# Fitting a minibinder to a DUF3572 protein

An asparagine sits at the heart of this binding site, a polar side chain on a helix lined with leucine and isoleucine. It belongs to the target, a DUF3572 domain-containing protein from a Rhodospirillaceae bacterium. All structures and outcomes here come from computation, not from experiment.

The target sequence: MPPSTNYDIESAETLALKAINFILADENLQQGFMATSGIAPEDFKALLGSPDFLGGVLDFLLGNEEQLIKFCEEYEINPADPARARHAFPGAVLDY

The starting design, an 83-residue minibinder: SRSFAVFLEVLTIYFHLLKYALRIGLEERAREFARSILRRIRGALGEEEVSEEDVDEFIEEMKRIKSAEEFVDYVRRLLRRAR

Structure prediction before any mutation:
């Protein structure tokens, strides 16, 4: 088995939930996320258990370097961890 | 623990969604988020039922809470007192 250098699914889920909270705490970031994703706030409850959705949340931050840096600073997360965690969810490379 | 951290993150997400629903006047949706929070808290305390009166009281408390930090403090106090 390979060394445990990858982000496991449970840690990735926790990081993605923190990312959602980071996004929802800022009205401008919240609006940007919902406009980009087409997701309404009422849809979050059904989507929180979806690995595809959690991967998409990380993609949103990974595509916005300024916000990604702020997220990692605020939550005291290693800046390499969001990209590593992304690979625990489906669609990181192979959804096409 | 990992499960407690996830518990708090999910509750905080529902808190933000509740505040959003209140801000734009979606009363029944705000009540649904409030019920979701209360059921999770009461499940953690080993309690069973959430009445509509409980929901009313909880929403009034959530209106007084201004931030996620305050919300988390509120939840931790509830769990500490029951234990």
């Amino acid at each position: 088995m390979p060394p445990s250098t990858n982000y496991d699914i449970e840690s990735a889920e926790t990081l993605a939930l923190k990312a959602i909270n980071f996004i929802l705490a800022d009205e401008n970031l919240q609006q940007g996320f919902m406009a980009t994703s087409g997701i309404a706030p009422e849809d979050f409850k059904a989507l929180l258990g979806s690995p595809d959705f959690l991967g998409g949340v990380l993609d949103f931050l990974l595509g916005n370097e300024e916000q990604l840096i702020k997220f990692c600073e605020e939550y005291e997360i290693n800046p390499a961890d969001p990209a590593r965690a992304r690979h625990a969810f489906p669609g990181a490379v192979l959804d096409y | 623990s990992r499960s407690f951290a996830v518990f708090l993150e999910v509750l905080t997400i529902y808190f933000h969604l509740l505040k959003y629903a209140l801000r734009i006047g979606l009363e029944e949706r705000a009540r649904e988020f409030a019920r979701s929070i209360l059921r999770r808290i009461r499940g953690a305390l080993g309690e069973e039922e959430v009445s509509e009166e409980d929901v009313d009281e909880f929403i009034e408390e959530m209106k007084r809470i201004k931030s996620a930090e305050e919300f988390v403090d509120y939840v931790r106090r509830l769990l500490r007192r029951a234990r």

That asparagine is target N21, and the binder's first helix lies against it. The same helix covers the target's hydrophobic L17, I20, L24, P41, F44 and L48. Around the edges, binder R2, R23 and R29 form salt bridges with target E10, E27 and E42, respectively. Each step edits the best design so far, called the reference, and is compared with it.

1. What is the expected binding outcome of E9Q with Y14F? Probably unchanged binding. In the first helix, binder Q9 still rests on target L17 and K18 and hydrogen-bonds to N21, while F14 meets target K45 and L48 as the tyrosine does. Neither the charge at position 9 nor the hydroxyl at 14 seems essential. The starting design remains the reference.

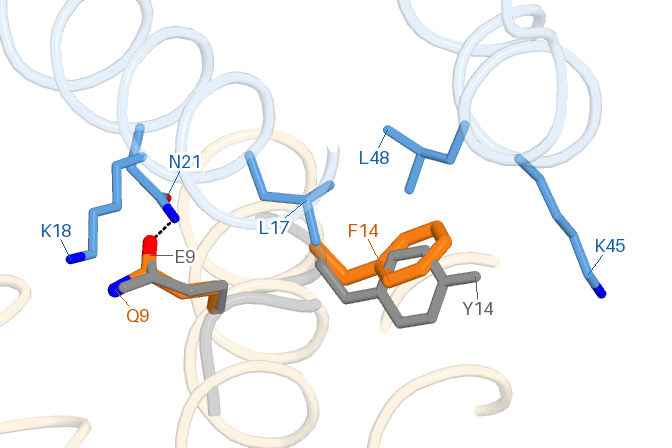
E9Q and Y14F beside target L17, K18, N21, K45 and L48, with old side chains gray, new ones orange and target residues blue. The close-ups each come from a single predicted structure, whose polar contacts are dashed; the discussion ignores those that don't recur across predictions.

2. Judge the variant with E9L and I13V: does binding drop? No, it is predicted to climb. Binder L9 gives up glutamate's side-chain hydrogen bond to target N21 but keeps the backbone one, along with the packing on L17 and K18. The smaller V13 holds target I20 and L48 and releases L17, which binder V10 now touches. Leucine plausibly suits this greasy stretch, though the credit cannot be divided. Both edits carry forward.

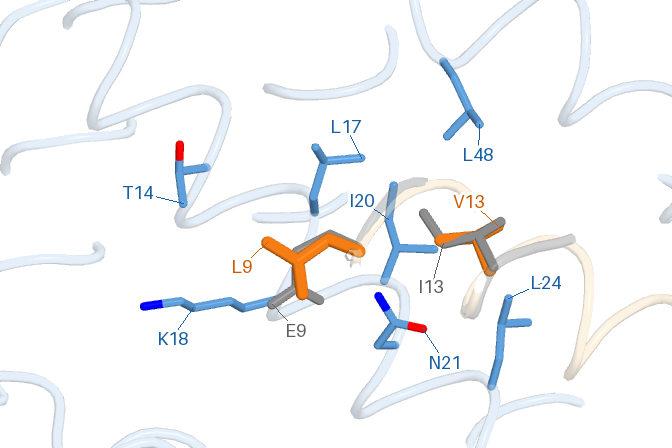
I13V and E9L among target L17, K18, I20, N21 and L48.

3. Could V13A, Y14M and Y20M weaken the interaction? Yes, the model says they likely do. Binder A13 no longer reaches target I20 or L48, and M14 also loses L48. M20 trades target P41 for M34. Binder R23 gains a hydrogen bond to target Q30, but binder H16 and L17 slip off N21 and P41, respectively. Thinner hydrophobic packing may be the cause, and the edits are dropped.

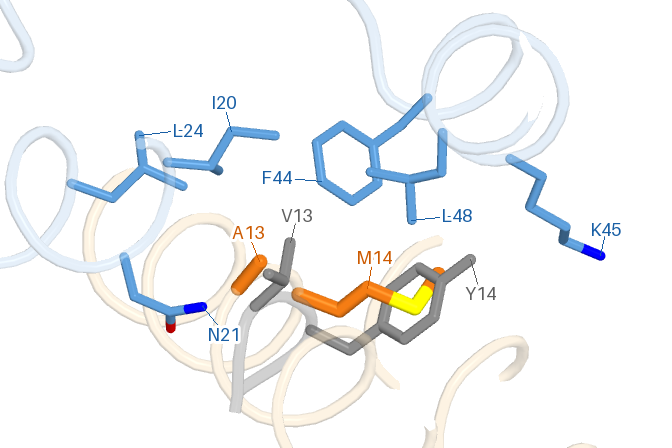
V13A and Y14M facing target I20, N21, K45 and L48.

4. What does H16V do to the binder's affinity? It lowers predicted affinity sharply. In the reference, H16 of the first helix nestles against target N21, L24 and A25. With valine, the binder cannot be placed reliably, so there are no new contacts to read. A short, branched side chain may fill this spot poorly, and histidine stays.

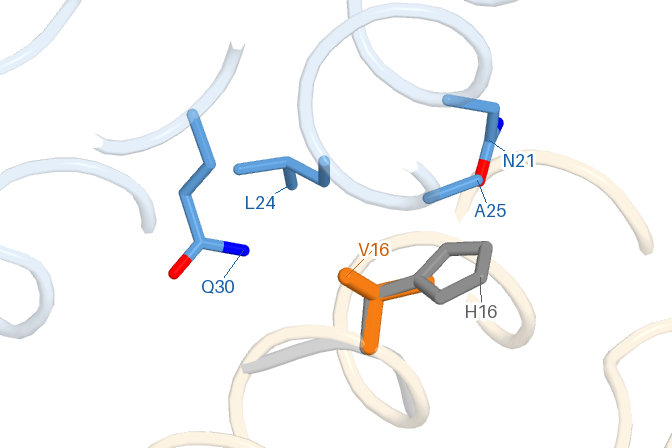
H16V laid onto the earlier design's pose, near target N21, L24, A25 and Q30.

5. How do L9T, R23T and F33L alter the way the binder recognises the target? Modelled recognition worsens greatly, leaving no trustworthy pose. Beforehand, binder L9 lies on target L17 and K18, R23 pairs with target E27, and F33 in the second helix touches target P41. Threonine offers neither leucine's hydrophobic reach nor arginine's charge, and it favors helices less. Any of these edits could contribute, and none is kept.

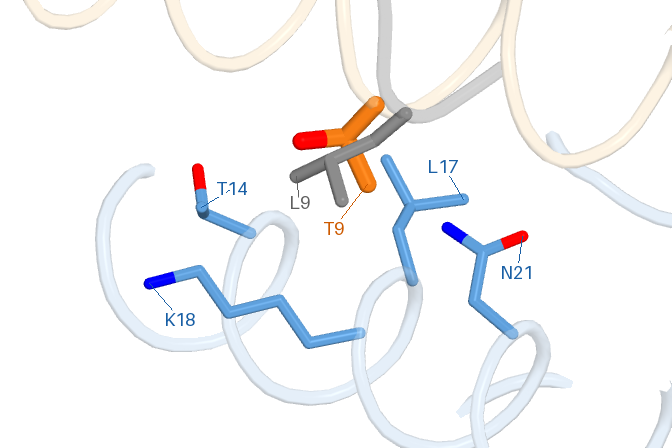
L9T next to target T14, L17, K18 and N21.

6. What is the expected binding outcome of H16M? Probably much diminished binding. Methionine touches target N21, L24 and A25 just as histidine does, although binder V13 loses its backbone hydrogen bond to N21. The contacts only partly explain so large a drop. Together with the valine result, it suggests that histidine's flat, polar ring fits in a way these hydrophobic replacements do not. The reference stands.

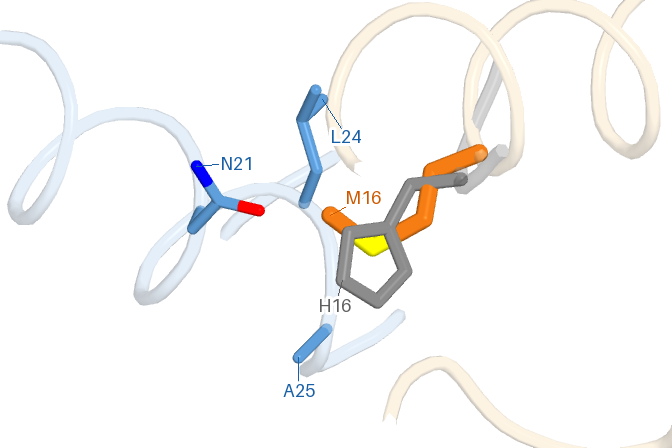
H16M against target N21, L24 and A25.

7. Judge the A5E variant: does binding drop? No, computed binding climbs. Binder A5, early in the first helix, makes no lasting contact with the target. Glutamate is longer and negatively charged, and it forms a salt bridge with target K18. That pairing is the likely source of the gain, and E5 joins the reference.

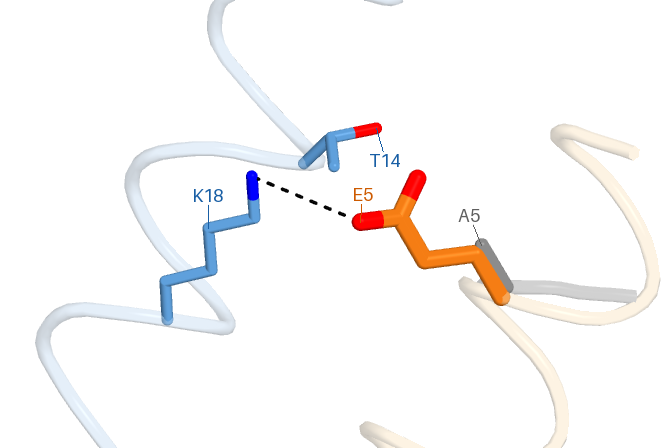
A5E near target T14 and K18.

8. Could L9G and Y20H weaken the interaction? Yes, they are predicted to weaken it severely. In the reference, binder L9 covers target L17 and K18, and Y20 leans on target Q30 and P41. The variant settles into no dependable arrangement. Glycine removes a side chain and tends to loosen helices, which may matter, but Y20H could share the blame. Both are discarded.

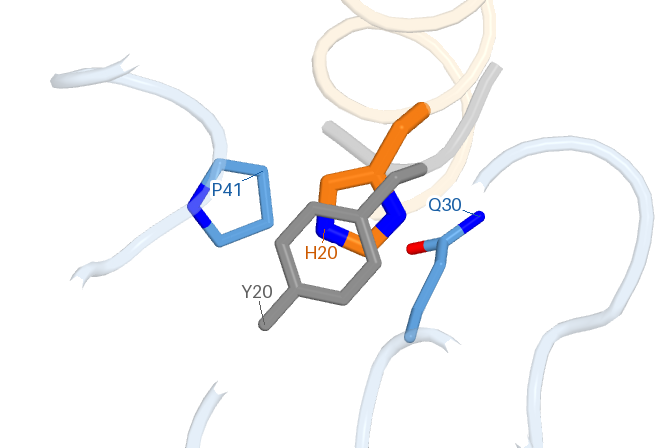
Y20H beside target Q30 and P41.

9. What does R81E do to the binder's affinity? Nothing meaningful; predicted affinity holds steady. Position 81 lies in the binder's fourth helix, where neither arginine nor glutamate keeps contact with the target. That presumably explains why a full charge reversal matters so little. The reference keeps R81.

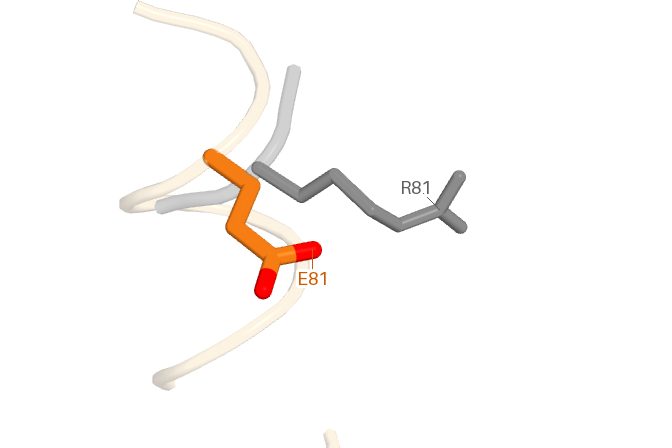
R81E, with no target residue close enough to draw.

10. How do F33L and R39N alter recognition of the target? In the model, it is essentially unchanged. Both sit in the binder's second helix. Position 33 moves from target P41 to K45, and N39 removes a positive charge close to that lysine. Binder L17 also picks up K45, and R29 hydrogen-bonds to the backbone of target E42. These favorable-looking changes bring no clear gain, so neither edit is kept.

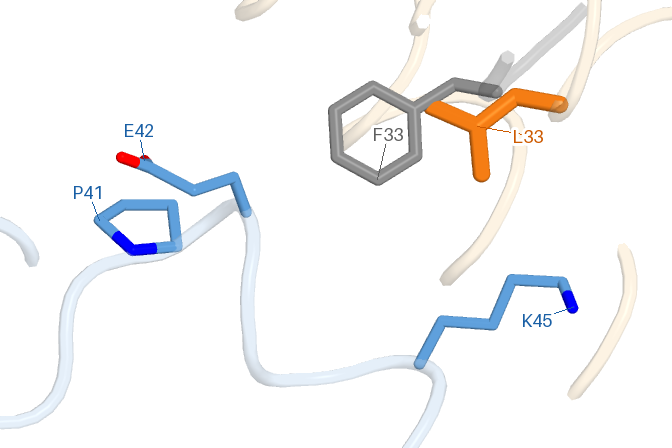
F33L near target P41, E42 and K45.

11. What is the expected binding outcome of Y20I, L26R and R29L? Probably improved binding. The salt bridge to target E42 passes from binder position 29 in the second helix to R26 in the preceding loop, where leucine has no regular contact. L29 still packs against E42, while binder I20 keeps target Q30 and lets go of P41. The loop may be a better place for the charge, but no edit is tested alone. All three enter the reference.

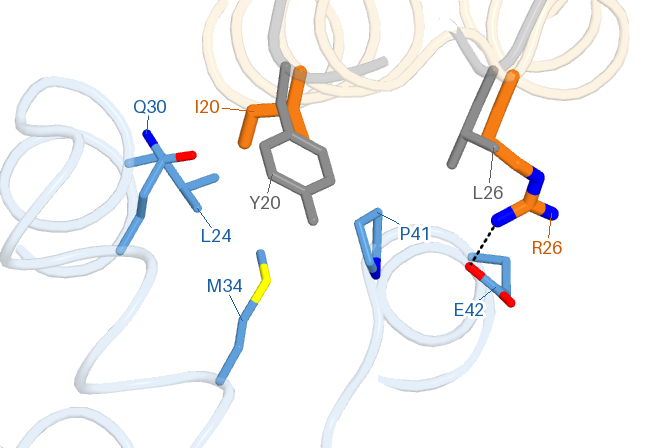
Y20I and L26R with target Q30, M34, P41 and E42.

12. Judge the S36F variant: does binding drop? No, it is predicted to hold steady. Binder S36, in the second helix, only grazes target K45, and phenylalanine finds no stable partner there. Binder V13 also loses touch with target L48. The added bulk appears to offer nothing to the interface, and serine stays.

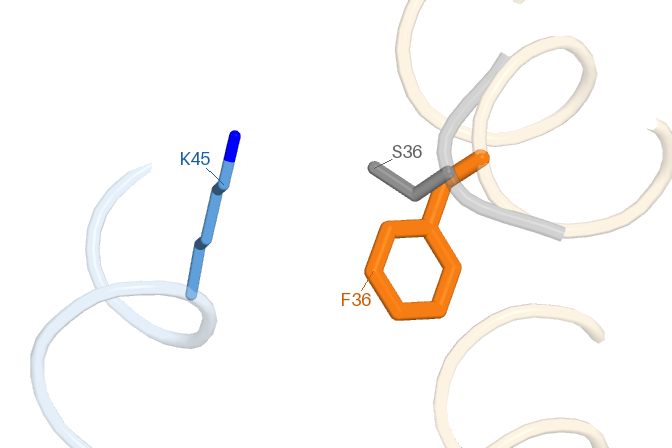
S36F beside target K45.

13. Could R2K, L17I and R26D weaken the interaction? Unlikely; it is expected to stay similar. Binder K2 keeps the hydrogen bond to target S11 but loses the salt bridge to E10, and D26 loses the one to E42. Binder I17 preserves the packing on target L24, P41 and F44. Meanwhile binder E32 pairs with target K45 and binder I20 reaches P41, perhaps offsetting the losses. The reference is unchanged.

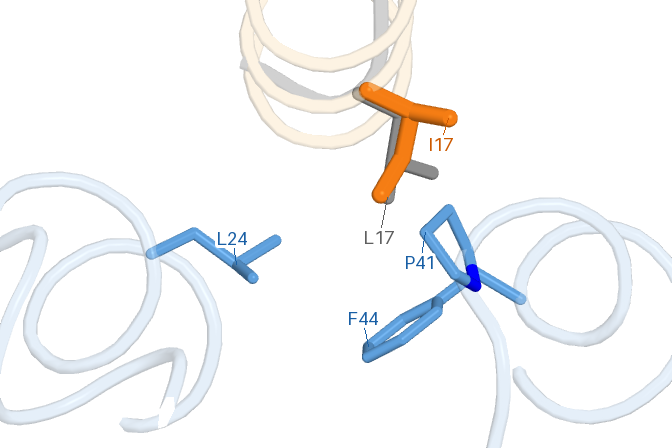
L17I against target L24, P41 and F44.

14. What do R2H, V13M and L17F do to the binder's affinity? They lower computed affinity a great deal. Binder H2 hydrogen-bonds to target E10 and T14 but lacks arginine's salt bridge. M13 adds contact with target L17, while binder F17 loses target P41. New contacts elsewhere, including binder E32 with target K45, do not rescue the variant. Larger side chains may crowd the centre, though the contacts do not settle the cause. The edits are set aside.

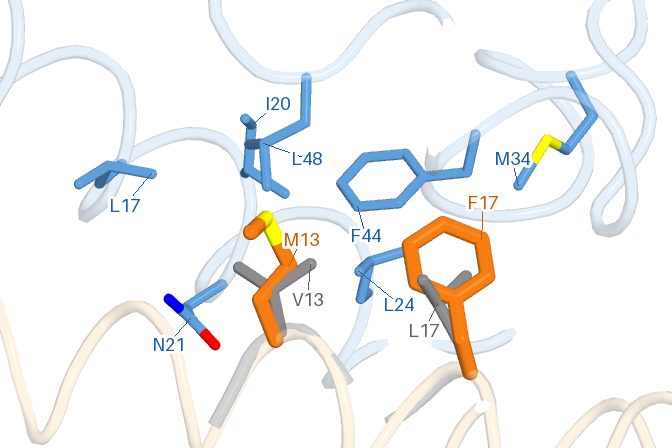
V13M and L17F among target L17, I20, L24, F44 and L48.

15. How do V10K and H16T alter recognition of the target? Predicted recognition worsens. Binder K10 stays on target L17 and adds a salt bridge to E13, but binder R2 loses its hold on target E10. T16 touches target L24 without reaching N21 or A25. That reduced coverage fits the earlier histidine replacements, although V10K may also contribute. Neither edit is kept.

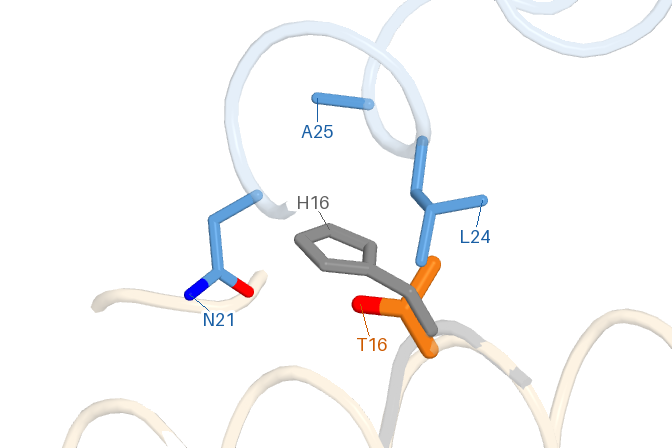
H16T facing target N21, L24 and A25.

16. What is the expected binding outcome of L17A with R23K? Probably greatly diminished binding. The binder adopts a different pose: A17 touches target I20 instead of L24, P41 and F44, and K23 pairs with target E13, leaving E27 and Q30 behind. Shrinking the leucine may remove a hydrophobic anchor, but its effect cannot be separated from the lysine's. The reference stands.

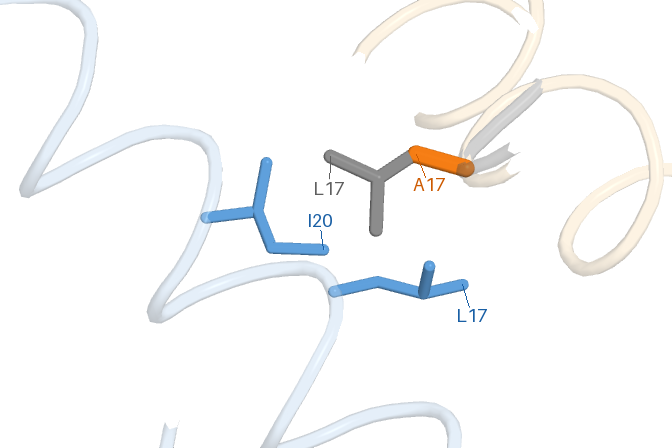
L17A near target L17 and I20, with the old binder laid onto the new pose.

The best design overall comes from step 11 and carries A5E, E9L, I13V, Y20I, L26R and R29L. It is predicted to bind far better than the start, and its interface is modelled with confidence.

The final sequence: SRSFEVFLLVLTVYFHLLKIALRIGREELAREFARSILRRIRGALGEEEVSEEDVDEFIEEMKRIKSAEEFVDYVRRLLRRAR

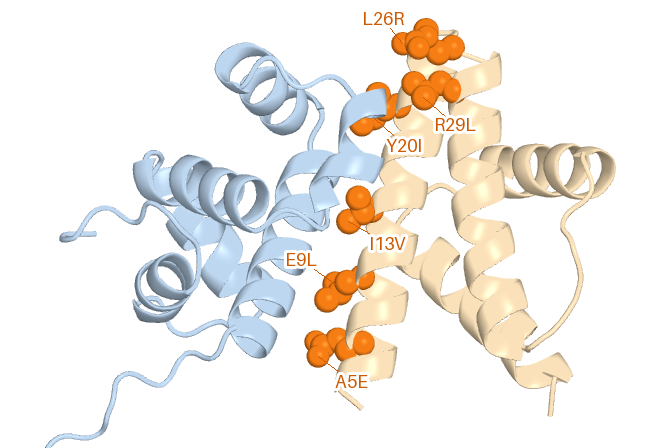
The whole final complex, with the target pale blue, the binder pale orange and side chains that differ from the start as orange spheres.

So what does this target want from a binder? The predictions favor a helix that lays medium-sized hydrophobic side chains around target N21. Binder L9 and V10 cover target L17, V13 meets target I20 and L48, and positions 9 and 13 make backbone hydrogen bonds to N21. Binder position 14 accepts tyrosine or phenylalanine against target K45 and L48, while position 17 suits leucine, or apparently isoleucine, against target L24, P41 and F44. The clearest preference is for histidine at binder position 16.

Around that core, the predictions favor complementary charges: glutamate at binder position 5 for target K18, and arginines at 2, 23 and 26 for target E10, E27 and E42. Of these, only the glutamate's benefit is shown by a lone edit. Binder I20 and L29 complete the rim against target Q30 and E42.

Above all, the predictions argue against replacing binder H16. With less certainty, because the edits come in groups, they also disfavor glycine or threonine at 9, alanine or methionine at 13, alanine or phenylalanine at 17, and giving up the arginine at 23.